Interviewer: The target is a CARDB domain-containing protein from Streptomyces.

Target sequence: MSQPGTATGTAGAADERWCEKVTVEFRNTGGAPARSGTVTFATHIIGGLGVDWGTVESTGPLPAPIDAGAARTGTYTVCVDAWRVPLGMHVETREVTAVSE

Starting minibinder: MMYYIFVLRKNGETTIWMVPKDASKKEKRKVFREMIKDLSKEERRRARKLFRKFLKDIEKVGLAYESDGGKNIYFYSYEDALIN

Structure prediction before any mutation:
Amino acid sequence: MSQPGTATGTAGAADERWCEKVTVEFRNTGGAPARSGTVTFATHIIGGLGVDWGTVESTGPLPAPIDAGAARTGTYTVCVDAWRVPLGMHVETREVTAVSE
Amino acid sequence: MMYYIFVLRKNGETTIWMVPKDASKKEKRKVFREMIKDLSKEERRRARKLFRKFLKDIEKVGLAYESDGGKNIYFYSYEDALIN
Repeated sequence: MSQPGTATGTAGAADERWCEKVTVEFRNTGGAPARSGTVTFATHIIGGLGVDWGTVESTGPLPAPIDAGAARTGTYTVCVDAWRVPLGMHVETREVTAVSE
Repeated sequence: MMYYIFVLRKNGETTIWMVPKDASKKEKRKVFREMIKDLSKEERRRARKLFRKFLKDIEKVGLAYESDGGKNIYFYSYEDALIN
């Protein structure tokens, strides 16, 4: 069973309700290169009536280096622990932040 | 390095502009104009309103979050995620 190159570590990305494929283009608008960094994802667990049962943060690498004025794309499989997402609920990653060093 | 983060979600894609906090207001507006140039007229109007509020909030407090209800357009400060 193979996964397309857009989701990592899971089979059948569409069947993993506790995971979401997130593709992000990072544009460095600063005057200096972003030489390394960390991306933080805020993933909401959404249940019945639209209730937010919890927000889980996770991290991944910034696709560094990103030269001044340049852009790079990061593709991430963002998962929360499976036990956090009962049947009938789903995840939505709504906030993505980045810091560079 | 601390950033303001401009986020656009459109057509299943997310684009993030990392704008240094020490960028001038003129530079921040330039990035914002690029961000919204391909949006519809209504989306641009909404985005401008959010962006104006965001700029006001960061001038007063240094931290801000403005969004269209968490759907497509966000502007926020990234200071609370730093762990030292």

All structures and binding effects discussed here are predicted by computation, not measured.

What happens with glutamate in place of the binder's Arg9 and phenylalanine in place of its Met18?

Designer: The predicted effect is strongly negative, so the start remains the incumbent, our best design so far. Binder Arg9 only grazes target Thr93, whereas Met18 makes backbone hydrogen bonds with target Arg27 and Thr29. The variant cannot be placed reliably, and neither swap can be blamed alone.

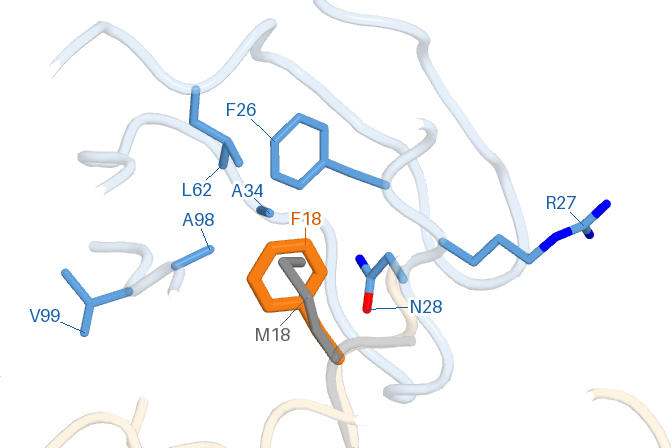
Phenylalanine (orange) in place of Met18 (gray), overlaid on the incumbent's pose near target Phe26 and Arg27 (blue). Only one of the repeated predictions is pictured each time, with dashes for its possible hydrogen bonds; only those that persist from model to model count as bonds in the text.

Interviewer: What about tryptophan in place of Ile5, leucine in place of Ile16 and phenylalanine in place of Tyr78?

Designer: That is a far poorer predicted binder, with no dependable pose. In the incumbent, Ile16 rests against target Val24, Phe26 and Val96, Tyr78 meets target Thr97 through Val99, and Ile5 makes little contact. Reshaping these side chains may spoil the fit.

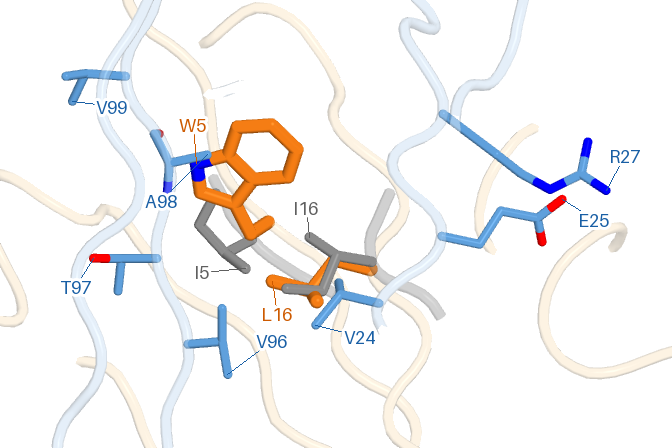
Leucine in place of Ile16 and tryptophan in place of Ile5, overlaid on the incumbent's pose near target Val24 and Val96.

Interviewer: And leucine in place of Ile5, with proline in place of Tyr78?

Designer: It comes out far ahead in the prediction and becomes the incumbent. Binder Leu5 settles against target Thr97 and Ala98, while Pro78 gives up the tyrosine's contacts. Binder Met18 and Tyr74 also gain packing against target Arg27 and Glu95, respectively. Leucine may reach this strand better, but neither swap is isolated.

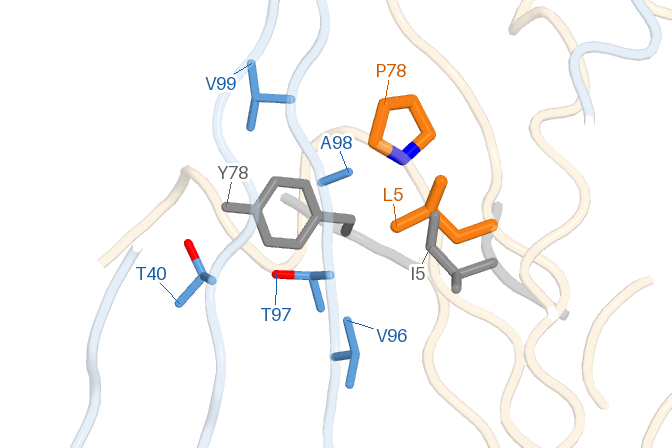
Proline in place of Tyr78 and leucine in place of Ile5, with target Thr97 and Ala98.

Interviewer: Serine in place of Ile16, plus phenylalanine in place of Val31?

Designer: Together they are predicted to impair binding severely, leaving the pose uncertain. Small, polar serine probably cannot cover the target's hydrophobic patch, and phenylalanine may crowd target Thr29, which binder Val31 touches.

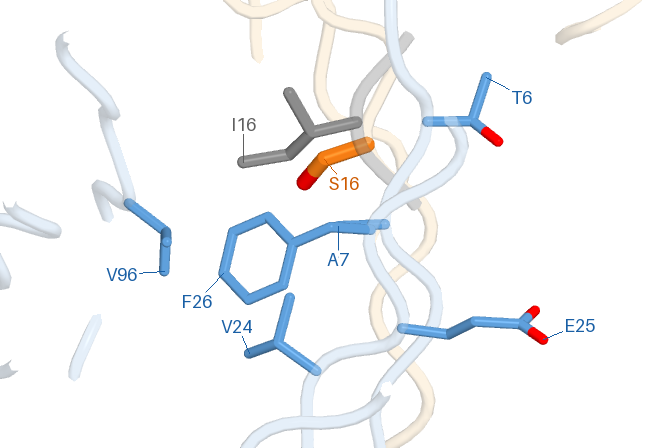
Serine in place of Ile16, with target Val24, Phe26 and Val96.

Interviewer: How about threonine in place of Ala81 and lysine in place of Leu82?

Designer: Predicted binding is essentially unchanged, and the incumbent stays. Neither original helix residue holds a contact, and the replacements only skim target Thr97, Ala98 and Val99.

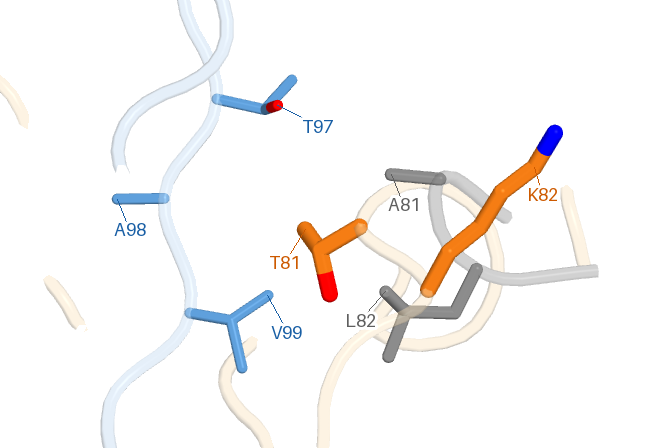
Lysine in place of Leu82 and threonine in place of Ala81, with target Thr97 through Val99.

Interviewer: What does glutamine in place of Met18 do?

Designer: It has a large negative predicted effect, and no reliable pose emerges. Binder Met18 lies against target Phe26 and Arg27. Glutamine could make the same backbone bonds, so the loss probably comes from putting a polar amide where methionine packs.

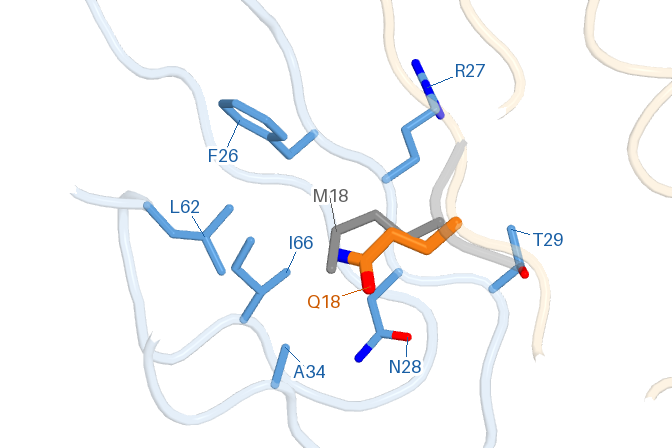
Glutamine in place of Met18, overlaid on the incumbent's pose near target Phe26 and Arg27.

Interviewer: Proline in place of Thr14, with phenylalanine in place of Trp17?

Designer: That comes out behind in the prediction. Binder position 14 still meets target Val24 and Glu25, and position 17 still meets target Arg27 and Thr29. Elsewhere, binder Thr15 gains target Glu95's acidic counterpart Glu25, while binder Tyr74 loses Glu95 itself, so the contacts offer no clear explanation.

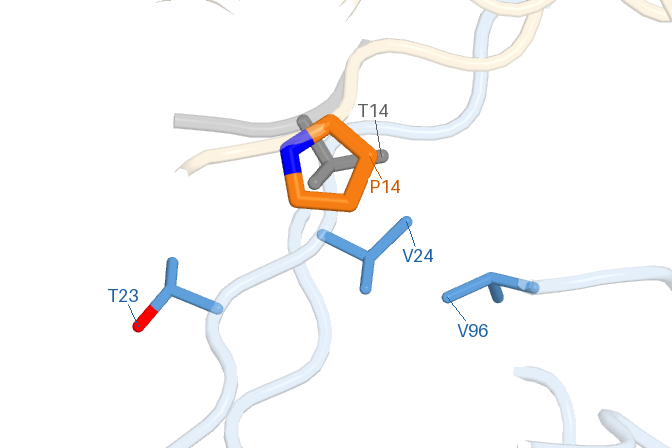
Proline in place of Thr14, with target Thr23, Val24 and Val96.

Interviewer: And valine in place of Leu5?

Designer: The variant is a much poorer predicted binder. Valine only brushes target Val96 through Ala98, the binder shifts, and its Met18 stops packing against target Arg27. The shorter side chain seems unable to seat the binder as leucine does.

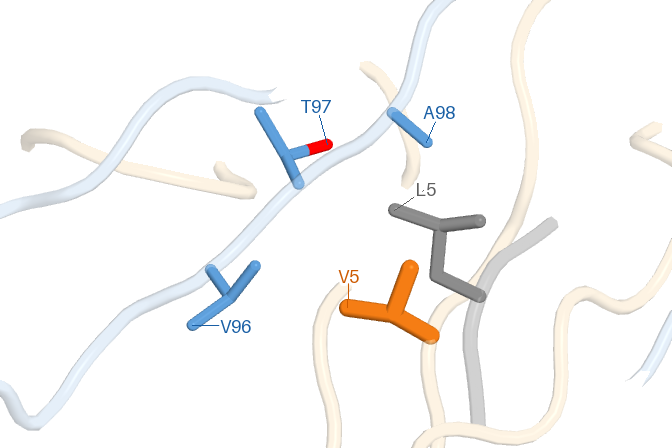
Valine in place of Leu5, with target Val96 through Ala98.

Interviewer: What of histidine in place of Met1, tyrosine in place of Ile16 and glutamate in place of Lys71?

Designer: The prediction puts it far behind, without a trustworthy pose. Removing the like-charge pairing of binder Lys71 and target Arg94 looks reasonable, and binder Met1 hardly reaches target Ser100. Tyrosine may be too bulky for the hydrophobic patch, though it isn't isolated here.

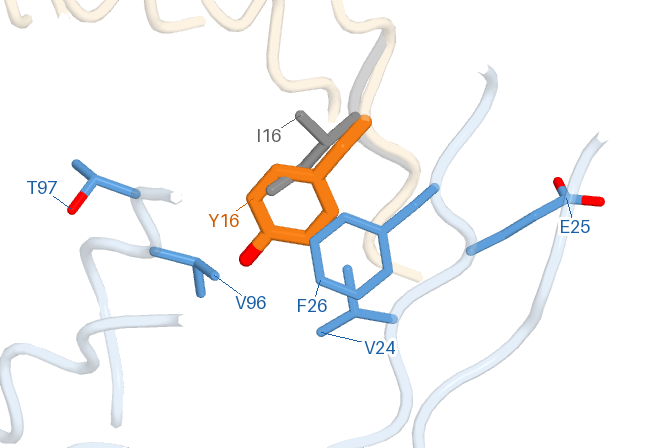
Tyrosine in place of Ile16, overlaid on the incumbent's pose near target Val24, Phe26 and Val96.

Interviewer: Arginine in place of Ile16, and threonine in place of Met18?

Designer: The predicted effect is sharply negative, with placement unresolved. Both original side chains touch target Phe26, whose nonpolar ring probably suits them better than charged or short polar replacements.

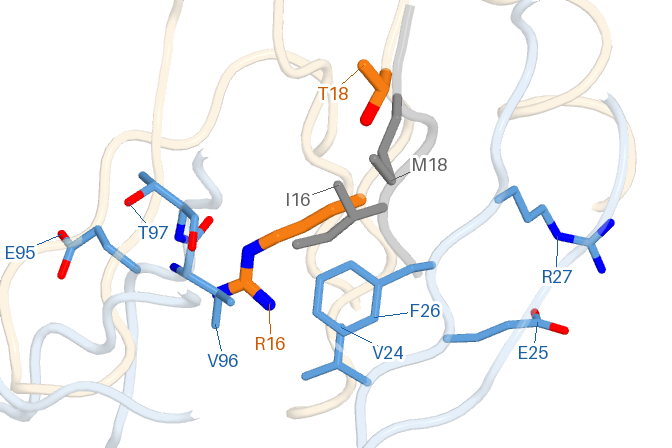
Arginine in place of Ile16 and threonine in place of Met18, overlaid on the incumbent's pose near target Phe26.

Interviewer: How does isoleucine in place of Leu5 fare with valine in place of Tyr74?

Designer: It comes out about level in the prediction, so neither swap is kept. Binder position 5 loosens against target Thr97 and Ala98, and position 74 loses both target Glu95 and a hydrogen bond to target Arg94's backbone. The contacts don't explain why that is tolerated.

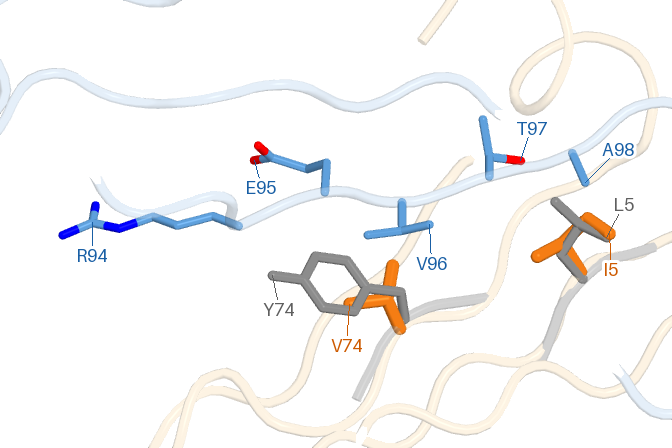
Isoleucine in place of Leu5 and valine in place of Tyr74, with target Arg94 through Ala98.

Interviewer: And proline in place of Leu5?

Designer: It is predicted to impair binding. Contact with target Thr97 and Ala98 becomes faint, and binder Tyr76 trades target Thr97 for Glu95. Proline generally suits strands poorly, so why it costs less than valine is unclear.

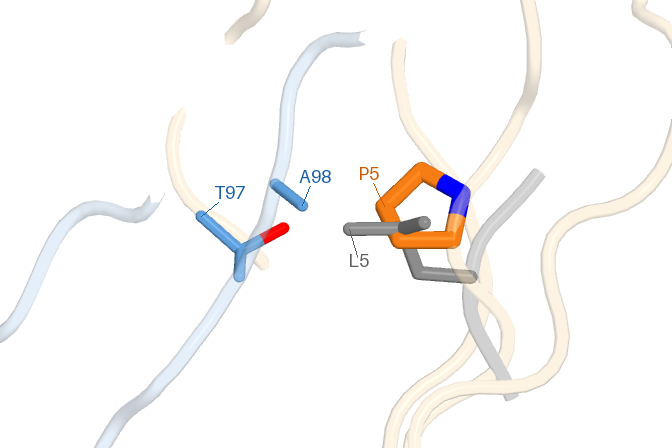
Proline in place of Leu5, with target Thr97 and Ala98.

Interviewer: What about glutamate in place of Arg9, histidine in place of Thr14 and leucine in place of Ala81?

Designer: This is a better predicted binder and the new incumbent. Binder His14 keeps threonine's contacts, adding a backbone hydrogen bond with target Thr23 and packing against target Val96. Binder Leu81 reaches target Thr97. Those gains may outweigh position 9 losing target Thr93 and Arg94.

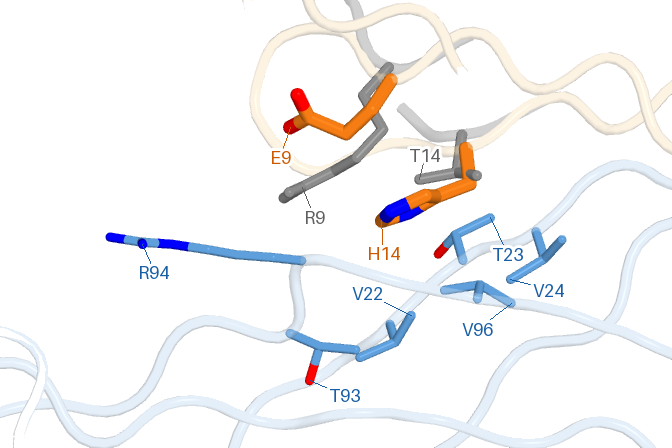
Histidine in place of Thr14 and glutamate in place of Arg9, with target Thr23, Arg94 and Val96.

Interviewer: Methionine in place of Leu5, with isoleucine in place of Met18?

Designer: It falls far behind in the prediction and has no convincing pose. Both swaps stay hydrophobic, which suggests that shape matters against target Thr97 and Ala98, against target Phe26 and Arg27, or at both sites.

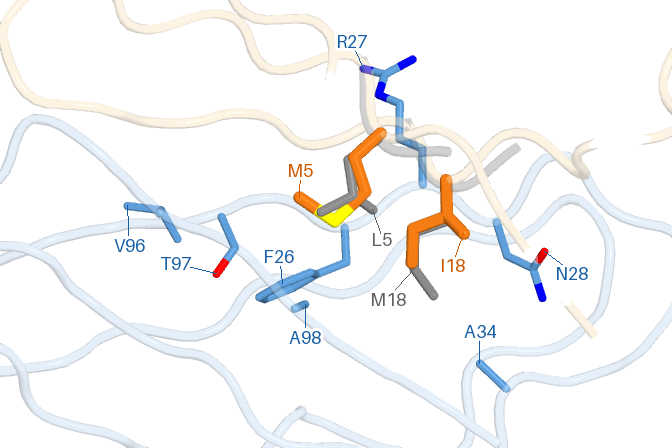
Isoleucine in place of Met18 and methionine in place of Leu5, with target Phe26 and Ala98.

Interviewer: Arginine in place of His14, serine in place of Ile16 and phenylalanine in place of Val31?

Designer: They are predicted to impair binding greatly, and the pose is undetermined. The incumbent's packing against target Val24, Phe26, Val96 and Thr29 is at stake. The latter two swaps already fare badly together, so this says little about arginine.

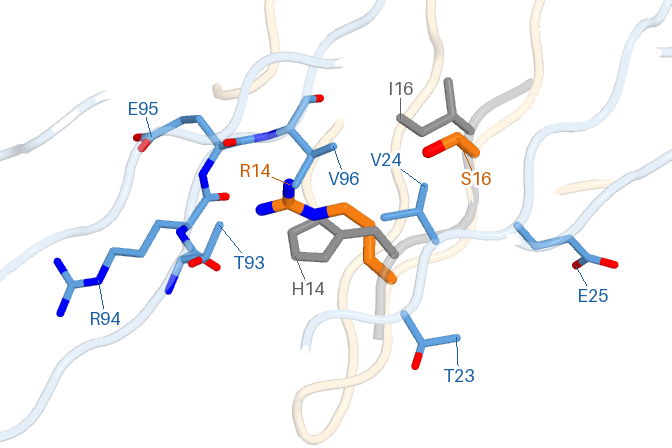
Arginine in place of His14 and serine in place of Ile16, overlaid on the incumbent's pose near target Val24 and Val96.

Interviewer: What does valine in place of His14 do?

Designer: It makes a far poorer predicted binder. Valine retains target Val24 and Glu25 but loses target Val96 and the backbone bond with Thr23. This single swap supports the idea that histidine's extra contacts matter.

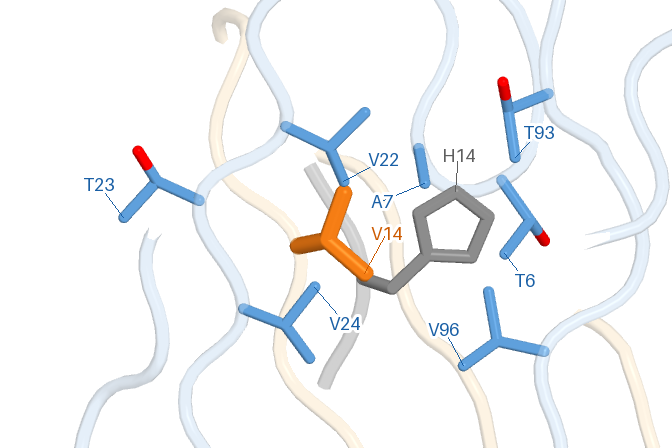
Valine in place of His14, with target Thr23, Val24 and Val96.

Interviewer: Phenylalanine in place of Trp17, with proline in place of Ser24?

Designer: The predicted effect is heavily negative. Phenylalanine keeps target Arg27 and Thr29, and binder position 24 has no lasting contact either way, though binder Met18 loses target Phe26. The smaller ring or a stiffened loop could be responsible; the contacts don't settle it.

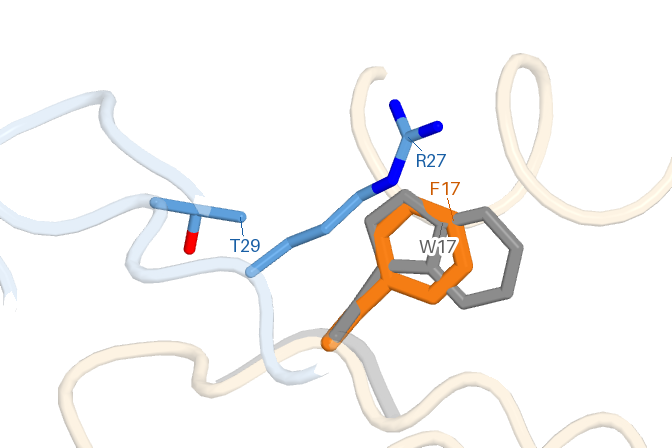
Phenylalanine in place of Trp17, with target Arg27 and Thr29.

Interviewer: And lysine in place of Glu13?

Designer: That is predicted to improve binding, and it is kept. Binder Glu13 only grazes target Thr23, whereas lysine forms a salt bridge with target Glu25. Complementary charge is the likely reason.

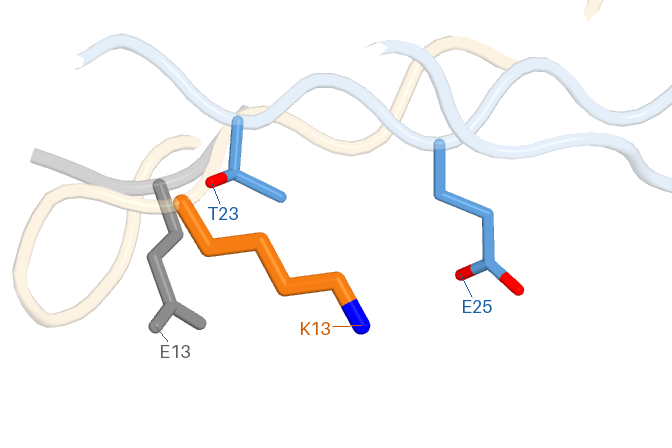
Lysine in place of Glu13, with target Thr23 and Glu25.

Interviewer: Which design is best overall?

Designer: The one carrying Leu5, Glu9, Lys13, His14, Pro78 and Leu81, a far better predicted binder than the start, with a confidently modelled interface.

Its sequence: MMYYLFVLEKNGKHTIWMVPKDASKKEKRKVFREMIKDLSKEERRRARKLFRKFLKDIEKVGLAYESDGGKNIYFYSPEDLLIN

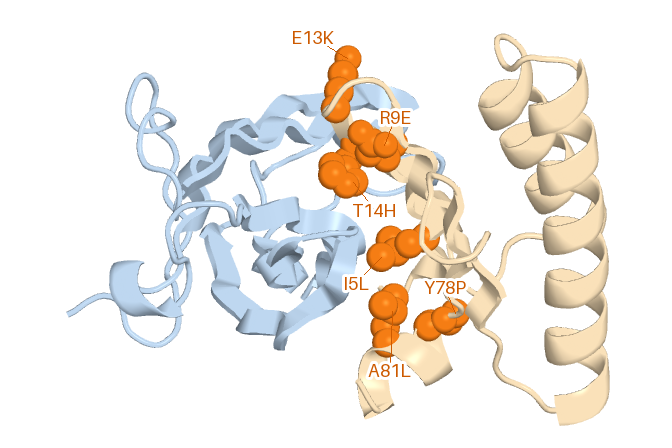
The final complex, with the target pale blue, the binder pale orange and side chains that differ from the start as orange spheres.

Interviewer: What does this target want from a binder?

Designer: The predictions favor a strand whose positions 14, 16 and 18 pair with the target backbone at Thr23, Glu25, Arg27 and Thr29. Binder His14, Ile16 and Met18 together cover the target's hydrophobic Val24, Phe26 and Val96, while a positive charge at binder position 13 complements target Glu25. Binder Trp17 lays a large aromatic ring against target Arg27 and Thr29, and binder Leu5 has the nonpolar reach for target Thr97 and Ala98.

Single swaps argue against valine or proline at binder position 5, valine at 14 and glutamine at 18. Every variant replacing binder Ile16 or Trp17 also comes out behind in the prediction, so keeping them is prudent, although neither is ever changed alone.